Student: The target is a DUF3791 domain-containing protein from Bacteroidales: MDISRNYHLEDKVEYIIALVNEFAKTYGLSDAQAWRYMKRYDGVRLLDEQYGFMHTQSFSDMVADMALFMNRKGGKL

The starting binder is an antibody Fv: VH: EVQLVQSGAEVKKPGSSVKVSCKASGYKRLSPFSHWVRQAPGQGLEWIGEIFENFRLSKYNQKFKDRATLTVDKSTSTAYMELSSLRSEDTAVYYCARLLFKPLLEFTFVWGQGTLVTVSS VL: DIQMTQSPSSVSASVGDRVTITCKASQSIDIGLAWYQQKPGKSPKLLIYKADPVQSGVPSRFSDSGSGTDFTLTISSLQPEDFATYFCQQLGDEFSTFGGGTKVEIK

Structure prediction before any mutation:
Amino acid sequence: MDISRNYHLEDKVEYIIALVNEFAKTYGLSDAQAWRYMKRYDGVRLLDEQYGFMHTQSFSDMVADMALFMNRKGGKL
Amino acid sequence: EVQLVQSGAEVKKPGSSVKVSCKASGYKRLSPFSHWVRQAPGQGLEWIGEIFENFRLSKYNQKFKDRATLTVDKSTSTAYMELSSLRSEDTAVYYCARLLFKPLLEFTFVWGQGTLVTVSS
Amino acid sequence: DIQMTQSPSSVSASVGDRVTITCKASQSIDIGLAWYQQKPGKSPKLLIYKADPVQSGVPSRFSDSGSGTDFTLTISSLQPEDFATYFCQQLGDEFSTFGGGTKVEIK
């Protein structure tokens, strides 16, 4: 098992909730709309796979990077 | 307002390597996407690859996969493209481009001015 | 790889003409297409990104249309500053490719 993946599930869930909320606020969406957009454009998969990096960065930077990633995946935010 | 400034022209011998830099200036937010494209004299545009910088995700045109390396120095907001085992057909203008997010929910590609790399024996 | 076939390779036109440039993809394009203008000695300039008509500084005479494999860029009334070479770019998930370009020349 990768040690970098042995972080607390509760910490990862808290991060995901906070990031979805910050994304929603930034782009004028409800949390549900933000979550559905992230699911549709591969953002949830990125978040799951890249949590170890992402949680060490500012929310504003990760929200911006997620928006660009999802746009490259076909999103029309 | 954001400008991409590339390193100066280079003359190289066959078999050597070149590393072209691309620095963002203006206000600074490191774009997660850097694209690299080249244009041989009188020819069209050829995609070399892209790097999603903060996630360490790189994709390359198969033609360049074994010779090109895309990297980023986050501390200087500078992207790099290195091309090894140069040949005369690698003579071209090399461009960087970055996907940026604008204030009105608009995405755009900003391009550097280009770097001429001449490979001659 | 998705190959982009752009036509015509060149067109001679007069100021005020309607100009249409076509890109055909070898496979259906899901993610998007970009259109660029390039003048001699200059880097490409983005005109349209994924059918978004709101690019700063791009005149309203530029529009695109299409879906699946067939895409067009239209200049509704050609102006003197529009004489340039135009490229499409497909923005595929694994890789990107450009069309061969269309040179718009003064008649």
């Amino acid at each position: 098992m990768d040690i970098s993946r042995n972080y607390h599930l509760e910490d990862k869930v808290e991060y995901i909730i906070a990031l979805v909320n910050e994304f929603a606020k930034t782009y004028g969406l409800s949390d549900a709309q933000a979550w559905r957009y992230m699911k549709r454009y591969d953002g949830v998969r990125l978040l799951d796979e890249q949590y170890g990096f992402m949680h060490t960065q500012s929310f504003s930077d990760m929200v911006a990077d997620m928006a660009l990633f999802m746009n490259r995946k076909g999103g029309k935010l | 307002e954001v400008q991409l400034v590339q390193s100066g022209a280079e003359v190289k011998k066959p078999g050597s390597s070149v590393k072209v830099s691309c620095k963002a200036s203006g206000y600074k937010r490191l774009s997660p996407f850097s694209h690299w494209v080249r244009q041989a004299p009188g020819q069209g545009l050829e995609w070399i690859g892209e790097i999603f910088e903060n996630f360490r995700l790189s994709k390359y045109n198969q033609k360049f996969k074994d010779r090109a390396t895309l990297t980023v120095d986050k501390s200087t907001s500078t992207a790099y493209m290195e091309l090894s085992s140069l040949r005369s057909e690698d003579t071209a203008v090399y461009y960087c481009a970055r996907l940026l997010f604008k204030p009105l929910l608009e995405f755009t590609f900003v391009w550097g001015q280009g770097t001429l790399v001449t490979v001659s024996s | 790889d998705i190959q982009m076939t752009q036509s015509p390779s060149s067109v001679s036109a007069s100021v005020g003409d309607r100009v249409t440039i076509t890109c055909k993809a070898s496979q259906s394009i899901d993610i998007g297409l970009a259109w660029y203008q390039q003048k001699p000695g200059k880097s490409p300039k983005l005109l349209i990104y994924k059918a978004d008509p709101v690019q700063s500084g791009v005149p309203s005479r530029f529009s695109d249309s299409g879906s699946g494999t067939d895409f067009t860029l239209t200049i509704s009334s050609l102006q003197p500053e529009d004489f340039a070479t135009y490229f499409c770019q497909q923005l595929g998930d694994e890789f990107s490719t450009f069309g061969g370009g269309t040179k718009v020349e003064i008649k």

Where do they meet?

Tutor: On a mostly helical surface of the target, where hydrophobic Phe53, Leu68 and Phe69 lie among acidic Asp61 and Asp65, polar Asn71, and basic Arg72 and Lys73. Binder residues carry HC or LC for heavy or light chain, and unprefixed residues are the target's. Numbering is sequential along each chain. Every structure and outcome here is predicted by computation, with nothing measured.

Student: Is predicted binding increased, decreased or unchanged by HC S31T + HC F101L?

Tutor: Greatly increased, in the prediction, so this candidate becomes the parent, the design we build on. In CDR-H3, HC Phe101 rests against Tyr27, whereas leucine meets Leu68 and may fit that hydrophobic surface better. HC position 31 makes no lasting contact either way, but the two effects cannot be separated.

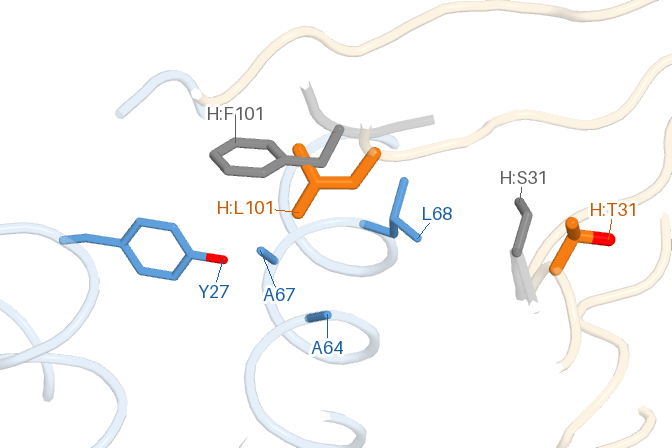
HC S31T + HC F101L near Tyr27 and Leu68, with old side chains gray, new ones orange and target residues blue. In every panel, a dashed line is a polar contact in that particular model; the discussion ignores those that don't recur across predictions.

Student: Relative to the parent, would HC R29N + HC F55S be expected to raise or lower binding?

Tutor: Lower it sharply, most likely. In the parent, HC Arg29 forms salt bridges with Asp61 and Asp65, while HC Phe55 in CDR-H2 nestles against Leu46, Gln50, Phe53 and Met54. The candidate cannot be placed reliably, so blaming the lost charge or ring is an inference.

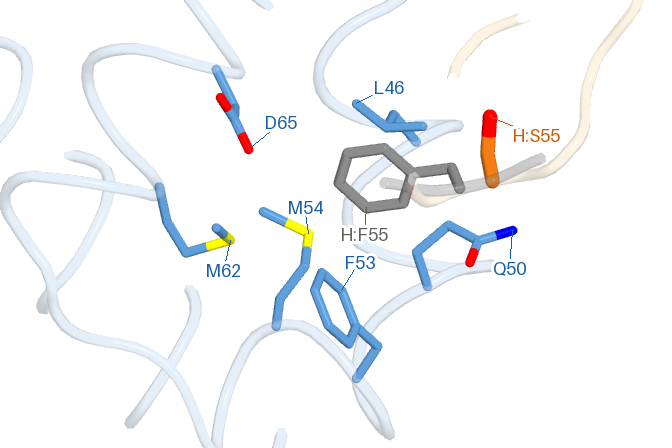
HC F55S laid onto the parent's pose, near Leu46, Phe53 and Met54.

Student: If we make HC L101Y + HC F107M, do we lose affinity in the model?

Tutor: Yes, predicted affinity falls steeply. HC Tyr101 keeps Leu68 and adds Ala67 and a hydrogen bond to the Leu77 backbone. But where HC Phe107 covers Ala67, Leu68 and Asn71, methionine reaches only Asn71. A flat ring may cover this helix better.

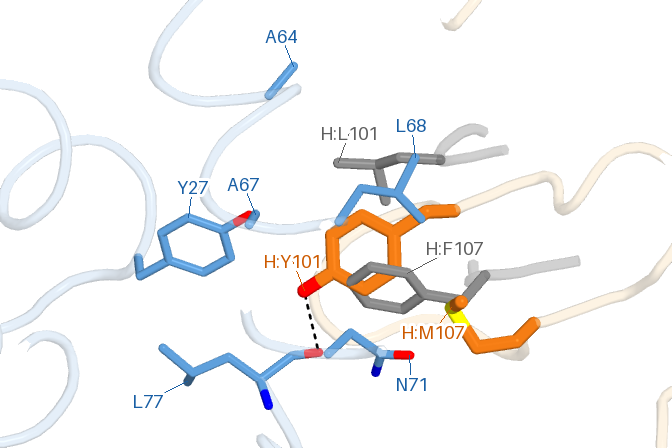
HC L101Y + HC F107M beside Ala67, Leu68, Asn71 and Leu77.

Student: With LC L91E + LC D93W, is the binder predicted to become less sticky?

Tutor: Yes, much less, as modelled. LC Glu91 turns a glancing contact with Arg72 into a salt bridge. LC Trp93 lies against Phe69, Arg72 and Lys73, but forfeits the aspartate's bridge to Lys73. The added contacts do not explain the drop; perhaps burying the glutamate is costly.

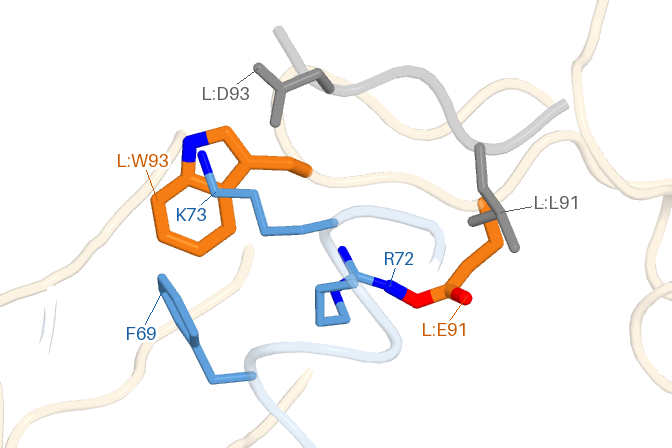
LC L91E + LC D93W beside Phe69, Arg72 and Lys73.

Student: How would you classify the effect of HC F55L + LC Y49V?

Tutor: A large decrease in predicted binding, with no trustworthy pose. Both aromatic rings disappear, including that of framework residue LC Tyr49, which touches and hydrogen-bonds to Asn71. Hydrophobicity alone may be insufficient at one or both positions.

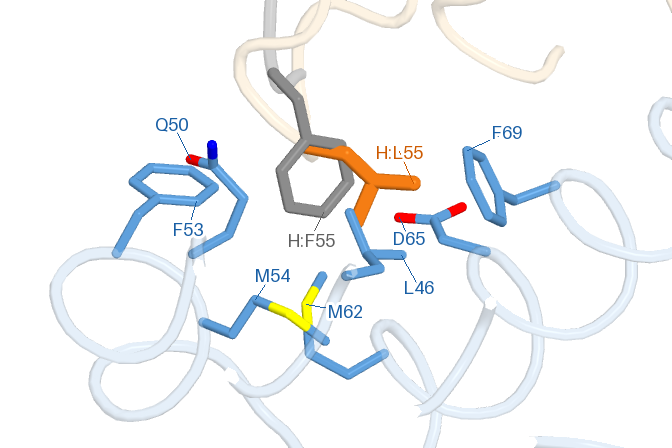
HC F55L near Leu46, Gln50, Phe53 and Met54.

Student: Would HC F55Y + HC L104P be expected to raise or lower binding?

Tutor: Raise it, most likely, and both substitutions carry forward. HC Tyr55 leaves Leu46 but retains Gln50, Phe53 and Met54, and hydrogen-bonds to Asp65. HC Pro104 gains a backbone hydrogen bond to Tyr27, where leucine has no stable contact. The added hydroxyl, a stiffer loop or both could help.

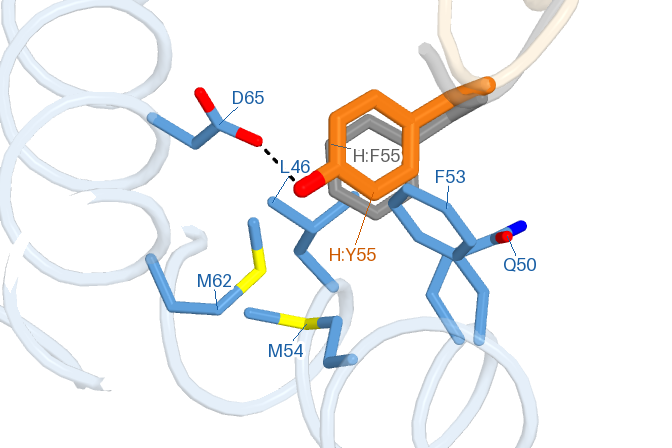
HC F55Y among Gln50, Phe53, Met54 and Asp65.

Student: Do we lose predicted affinity with HC L101V + HC F107H?

Tutor: Yes, computed affinity falls. HC Leu101 touches Ala64 in this parent, while valine touches Leu68. HC His107 keeps Asn71 and hydrogen-bonds to the Leu77 backbone, but loses Ala67 and Leu68. Methionine loses those too, suggesting that this nonpolar coverage matters.

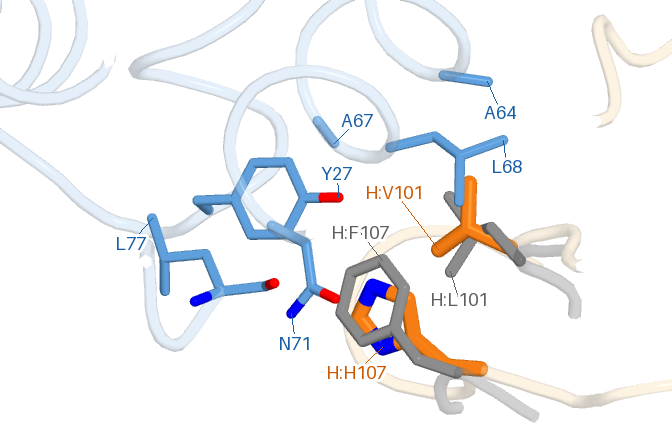
HC L101V + HC F107H near Ala64, Leu68, Asn71 and Leu77.

Student: Is HC R29S + HC L105G expected to make the binder less sticky?

Tutor: No, it is predicted to be about equally sticky, and the parent stays. Serine gives up the salt bridge to Asp61, and glycine gives up packing against Tyr27 and Leu77. Those contacts seem dispensable here.

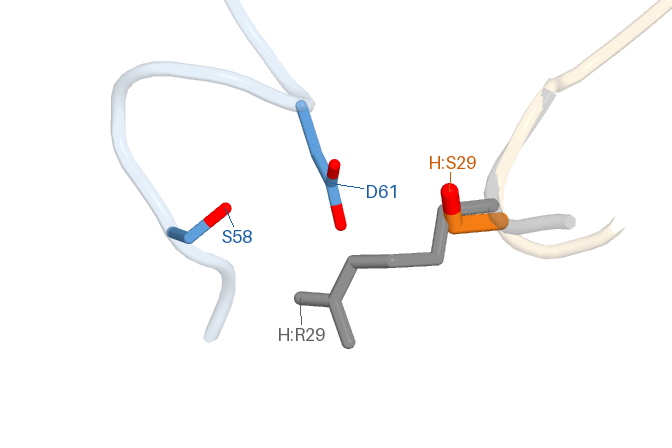
HC R29S beside Ser58 and Asp61.

Student: Is modelled binding increased, decreased or unchanged with HC Y55V + LC I31L?

Tutor: Greatly decreased, by prediction. HC Val55 only grazes Leu46 and Gln50, losing tyrosine's hold on Phe53, Met54 and Asp65. LC Leu31 keeps isoleucine's contact with Gly74 but loses Lys73. Valine is plausibly too short to replace the ring.

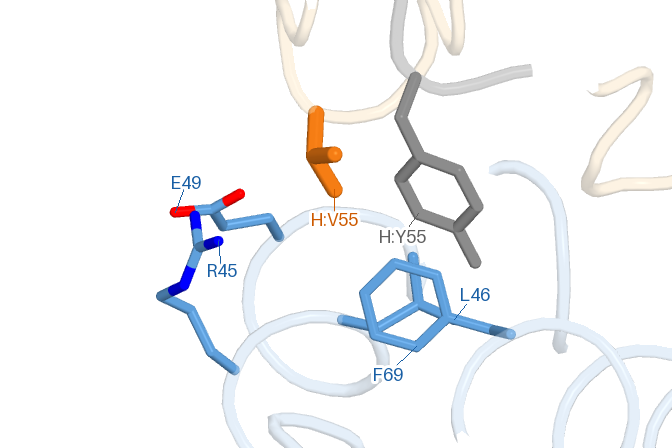
HC Y55V, with the parent laid onto the new pose, near Arg45, Leu46, Glu49 and Phe69.

Student: Is HC L100W + HC L105I predicted to raise or lower binding?

Tutor: The model expects it to fall. HC Leu100 just brushes Leu68, and tryptophan finds no steady partner. HC Ile105 retains Tyr27 but loses Leu77. Since glycine there appears tolerated, the bulky tryptophan may be disturbing the loop, though the contacts do not settle it.

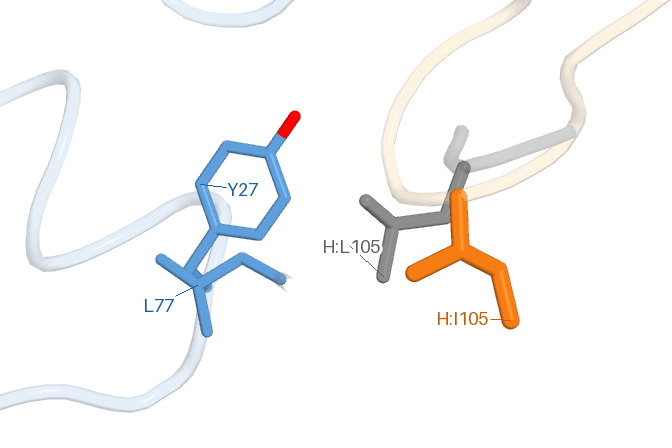
HC L105I beside Tyr27 and Leu77.

Student: If we make HC Y55V + HC P104I, do we lose predicted affinity?

Tutor: Yes, modelled affinity drops a long way. Valine now touches Leu46, Gln50 and Phe53, but again misses Met54 and Asp65. Isoleucine loses proline's backbone bond to Tyr27. Two large losses sharing HC Y55V cast suspicion on that substitution.

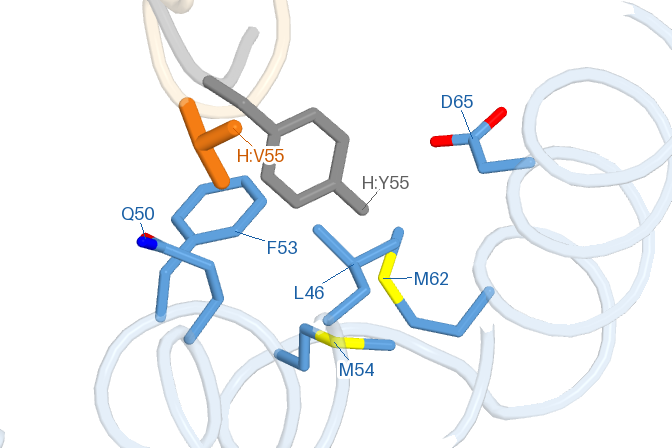
HC Y55V near Gln50, Phe53, Met54 and Asp65.

Student: With HC N54R + LC E94D, is the binder expected to be less sticky?

Tutor: No, it is predicted to be stickier, and this becomes the parent. HC Asn54 touches Phe53; the longer arginine also reaches Met62 and forms a salt bridge with Asp65. LC Asp94 pairs with Lys73, where glutamate has no persistent contact. Each offers a complementary charge, so either may contribute.

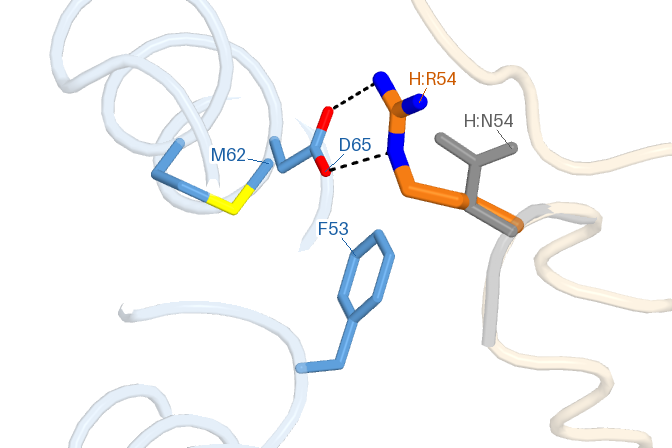
HC N54R beside Phe53, Met62 and Asp65.

Student: How would you classify HC R54Q + LC Y49N?

Tutor: Predicted binding is greatly decreased. Neutral HC Gln54 keeps Phe53 but loses Met62 and the Asp65 bridge. LC Asn49 loses tyrosine's packing and hydrogen bond with Asn71, probably because it lacks the reach.

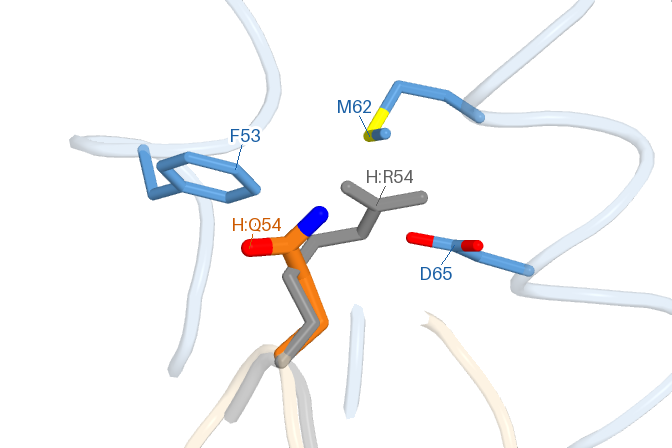
HC R54Q beside Phe53, Met62 and Asp65.

Student: Would HC F33D + LC I31W be expected to raise or lower binding?

Tutor: Lower it substantially, the prediction says. HC Phe33 lies against Leu68, Phe69 and Arg72, while aspartate only skims Arg72. LC Trp31 trades isoleucine's contact, now with Lys76, for a faint one with Gly74. An acid probably suits the hydrophobic patch poorly, even beside an arginine.

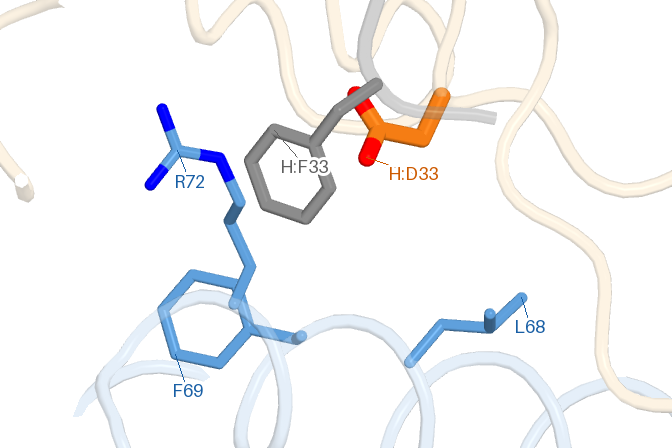
HC F33D near Leu68, Phe69 and Arg72.

Student: Is HC L101I + LC Y49E predicted to cost affinity?

Tutor: Yes, expected affinity falls heavily. The parent's residues contact Ala64 and Asn71 respectively, but the candidate's placement is too uncertain to describe new contacts. Removing LC Tyr49 again accompanies a large loss, though never as a lone substitution.

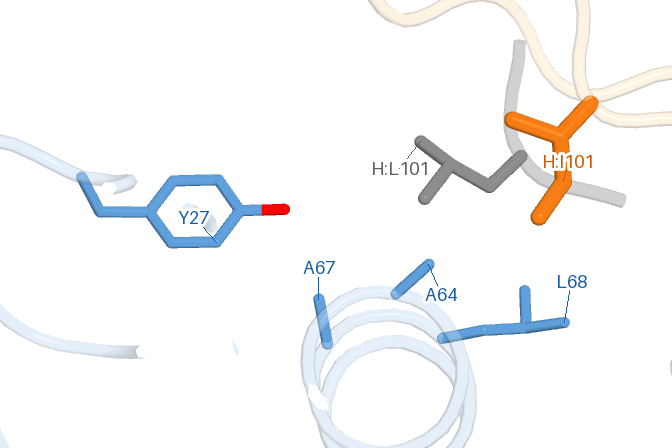
HC L101I near Ala64, Ala67 and Leu68.

Student: Is the binder expected to be less sticky with HC L57F + LC D30P?

Tutor: Yes, less sticky in the model. HC Phe57 settles against Leu46 and Gln50, which leucine hardly reaches, and proline loses aspartate's marginal contact with Arg40. Elsewhere, packing against Ala64, Asp65 and Arg72 thins, which may outweigh the local gain.

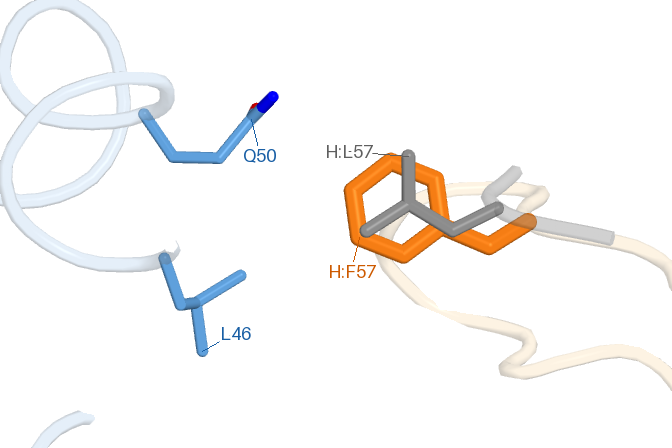
HC L57F beside Leu46 and Gln50.

Student: Is predicted binding increased, decreased or unchanged by HC R54N + HC L105G?

Tutor: Decreased, as computed. Asparagine keeps Phe53 but loses Met62, and a hydrogen bond replaces the salt bridge to Asp65. Glycine again sheds Tyr27 and Leu77. Its earlier apparent tolerance makes the missing arginine the likelier cause.

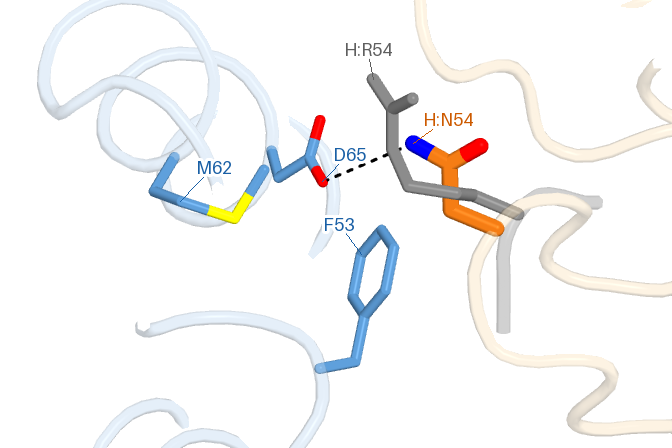
HC R54N beside Phe53, Met62 and Asp65.

Student: Which design comes out best overall?

Tutor: The one carrying HC S31T + HC N54R + HC F55Y + HC F101L + HC L104P + LC E94D. It has a confidently modelled interface and is predicted to bind far better than the start: VH: EVQLVQSGAEVKKPGSSVKVSCKASGYKRLTPFSHWVRQAPGQGLEWIGEIFERYRLSKYNQKFKDRATLTVDKSTSTAYMELSSLRSEDTAVYYCARLLLKPPLEFTFVWGQGTLVTVSS VL: DIQMTQSPSSVSASVGDRVTITCKASQSIDIGLAWYQQKPGKSPKLLIYKADPVQSGVPSRFSDSGSGTDFTLTISSLQPEDFATYFCQQLGDDFSTFGGGTKVEIK

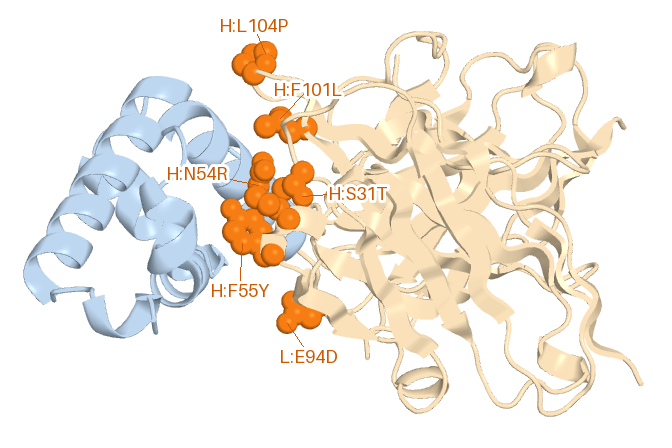
The final complex, with the target pale blue, the binder pale orange and side chains that differ from the start as orange spheres.

Student: So what does this target want from a binder?

Tutor: The substitutions come in pairs, so individual roles are inferred. Around Phe53 and Asp65, the predictions favor an aromatic ring that can donate a hydrogen bond, HC Tyr55, beside a long positive side chain, HC Arg54. Along the helix from Ala64 to Phe69, they favor hydrophobic cover from HC Phe33, HC Leu101 and HC Phe107. They also favor LC Tyr49 against Asn71, HC Pro104 near Tyr27, and acidic HC Glu50 and LC Asp94 facing Arg72 and Lys73.

HC Arg29 and HC Leu105 appear more forgiving. The predictions argue against replacing those phenylalanines and tyrosines with smaller or charged side chains, and against adding bulk merely to gain contacts.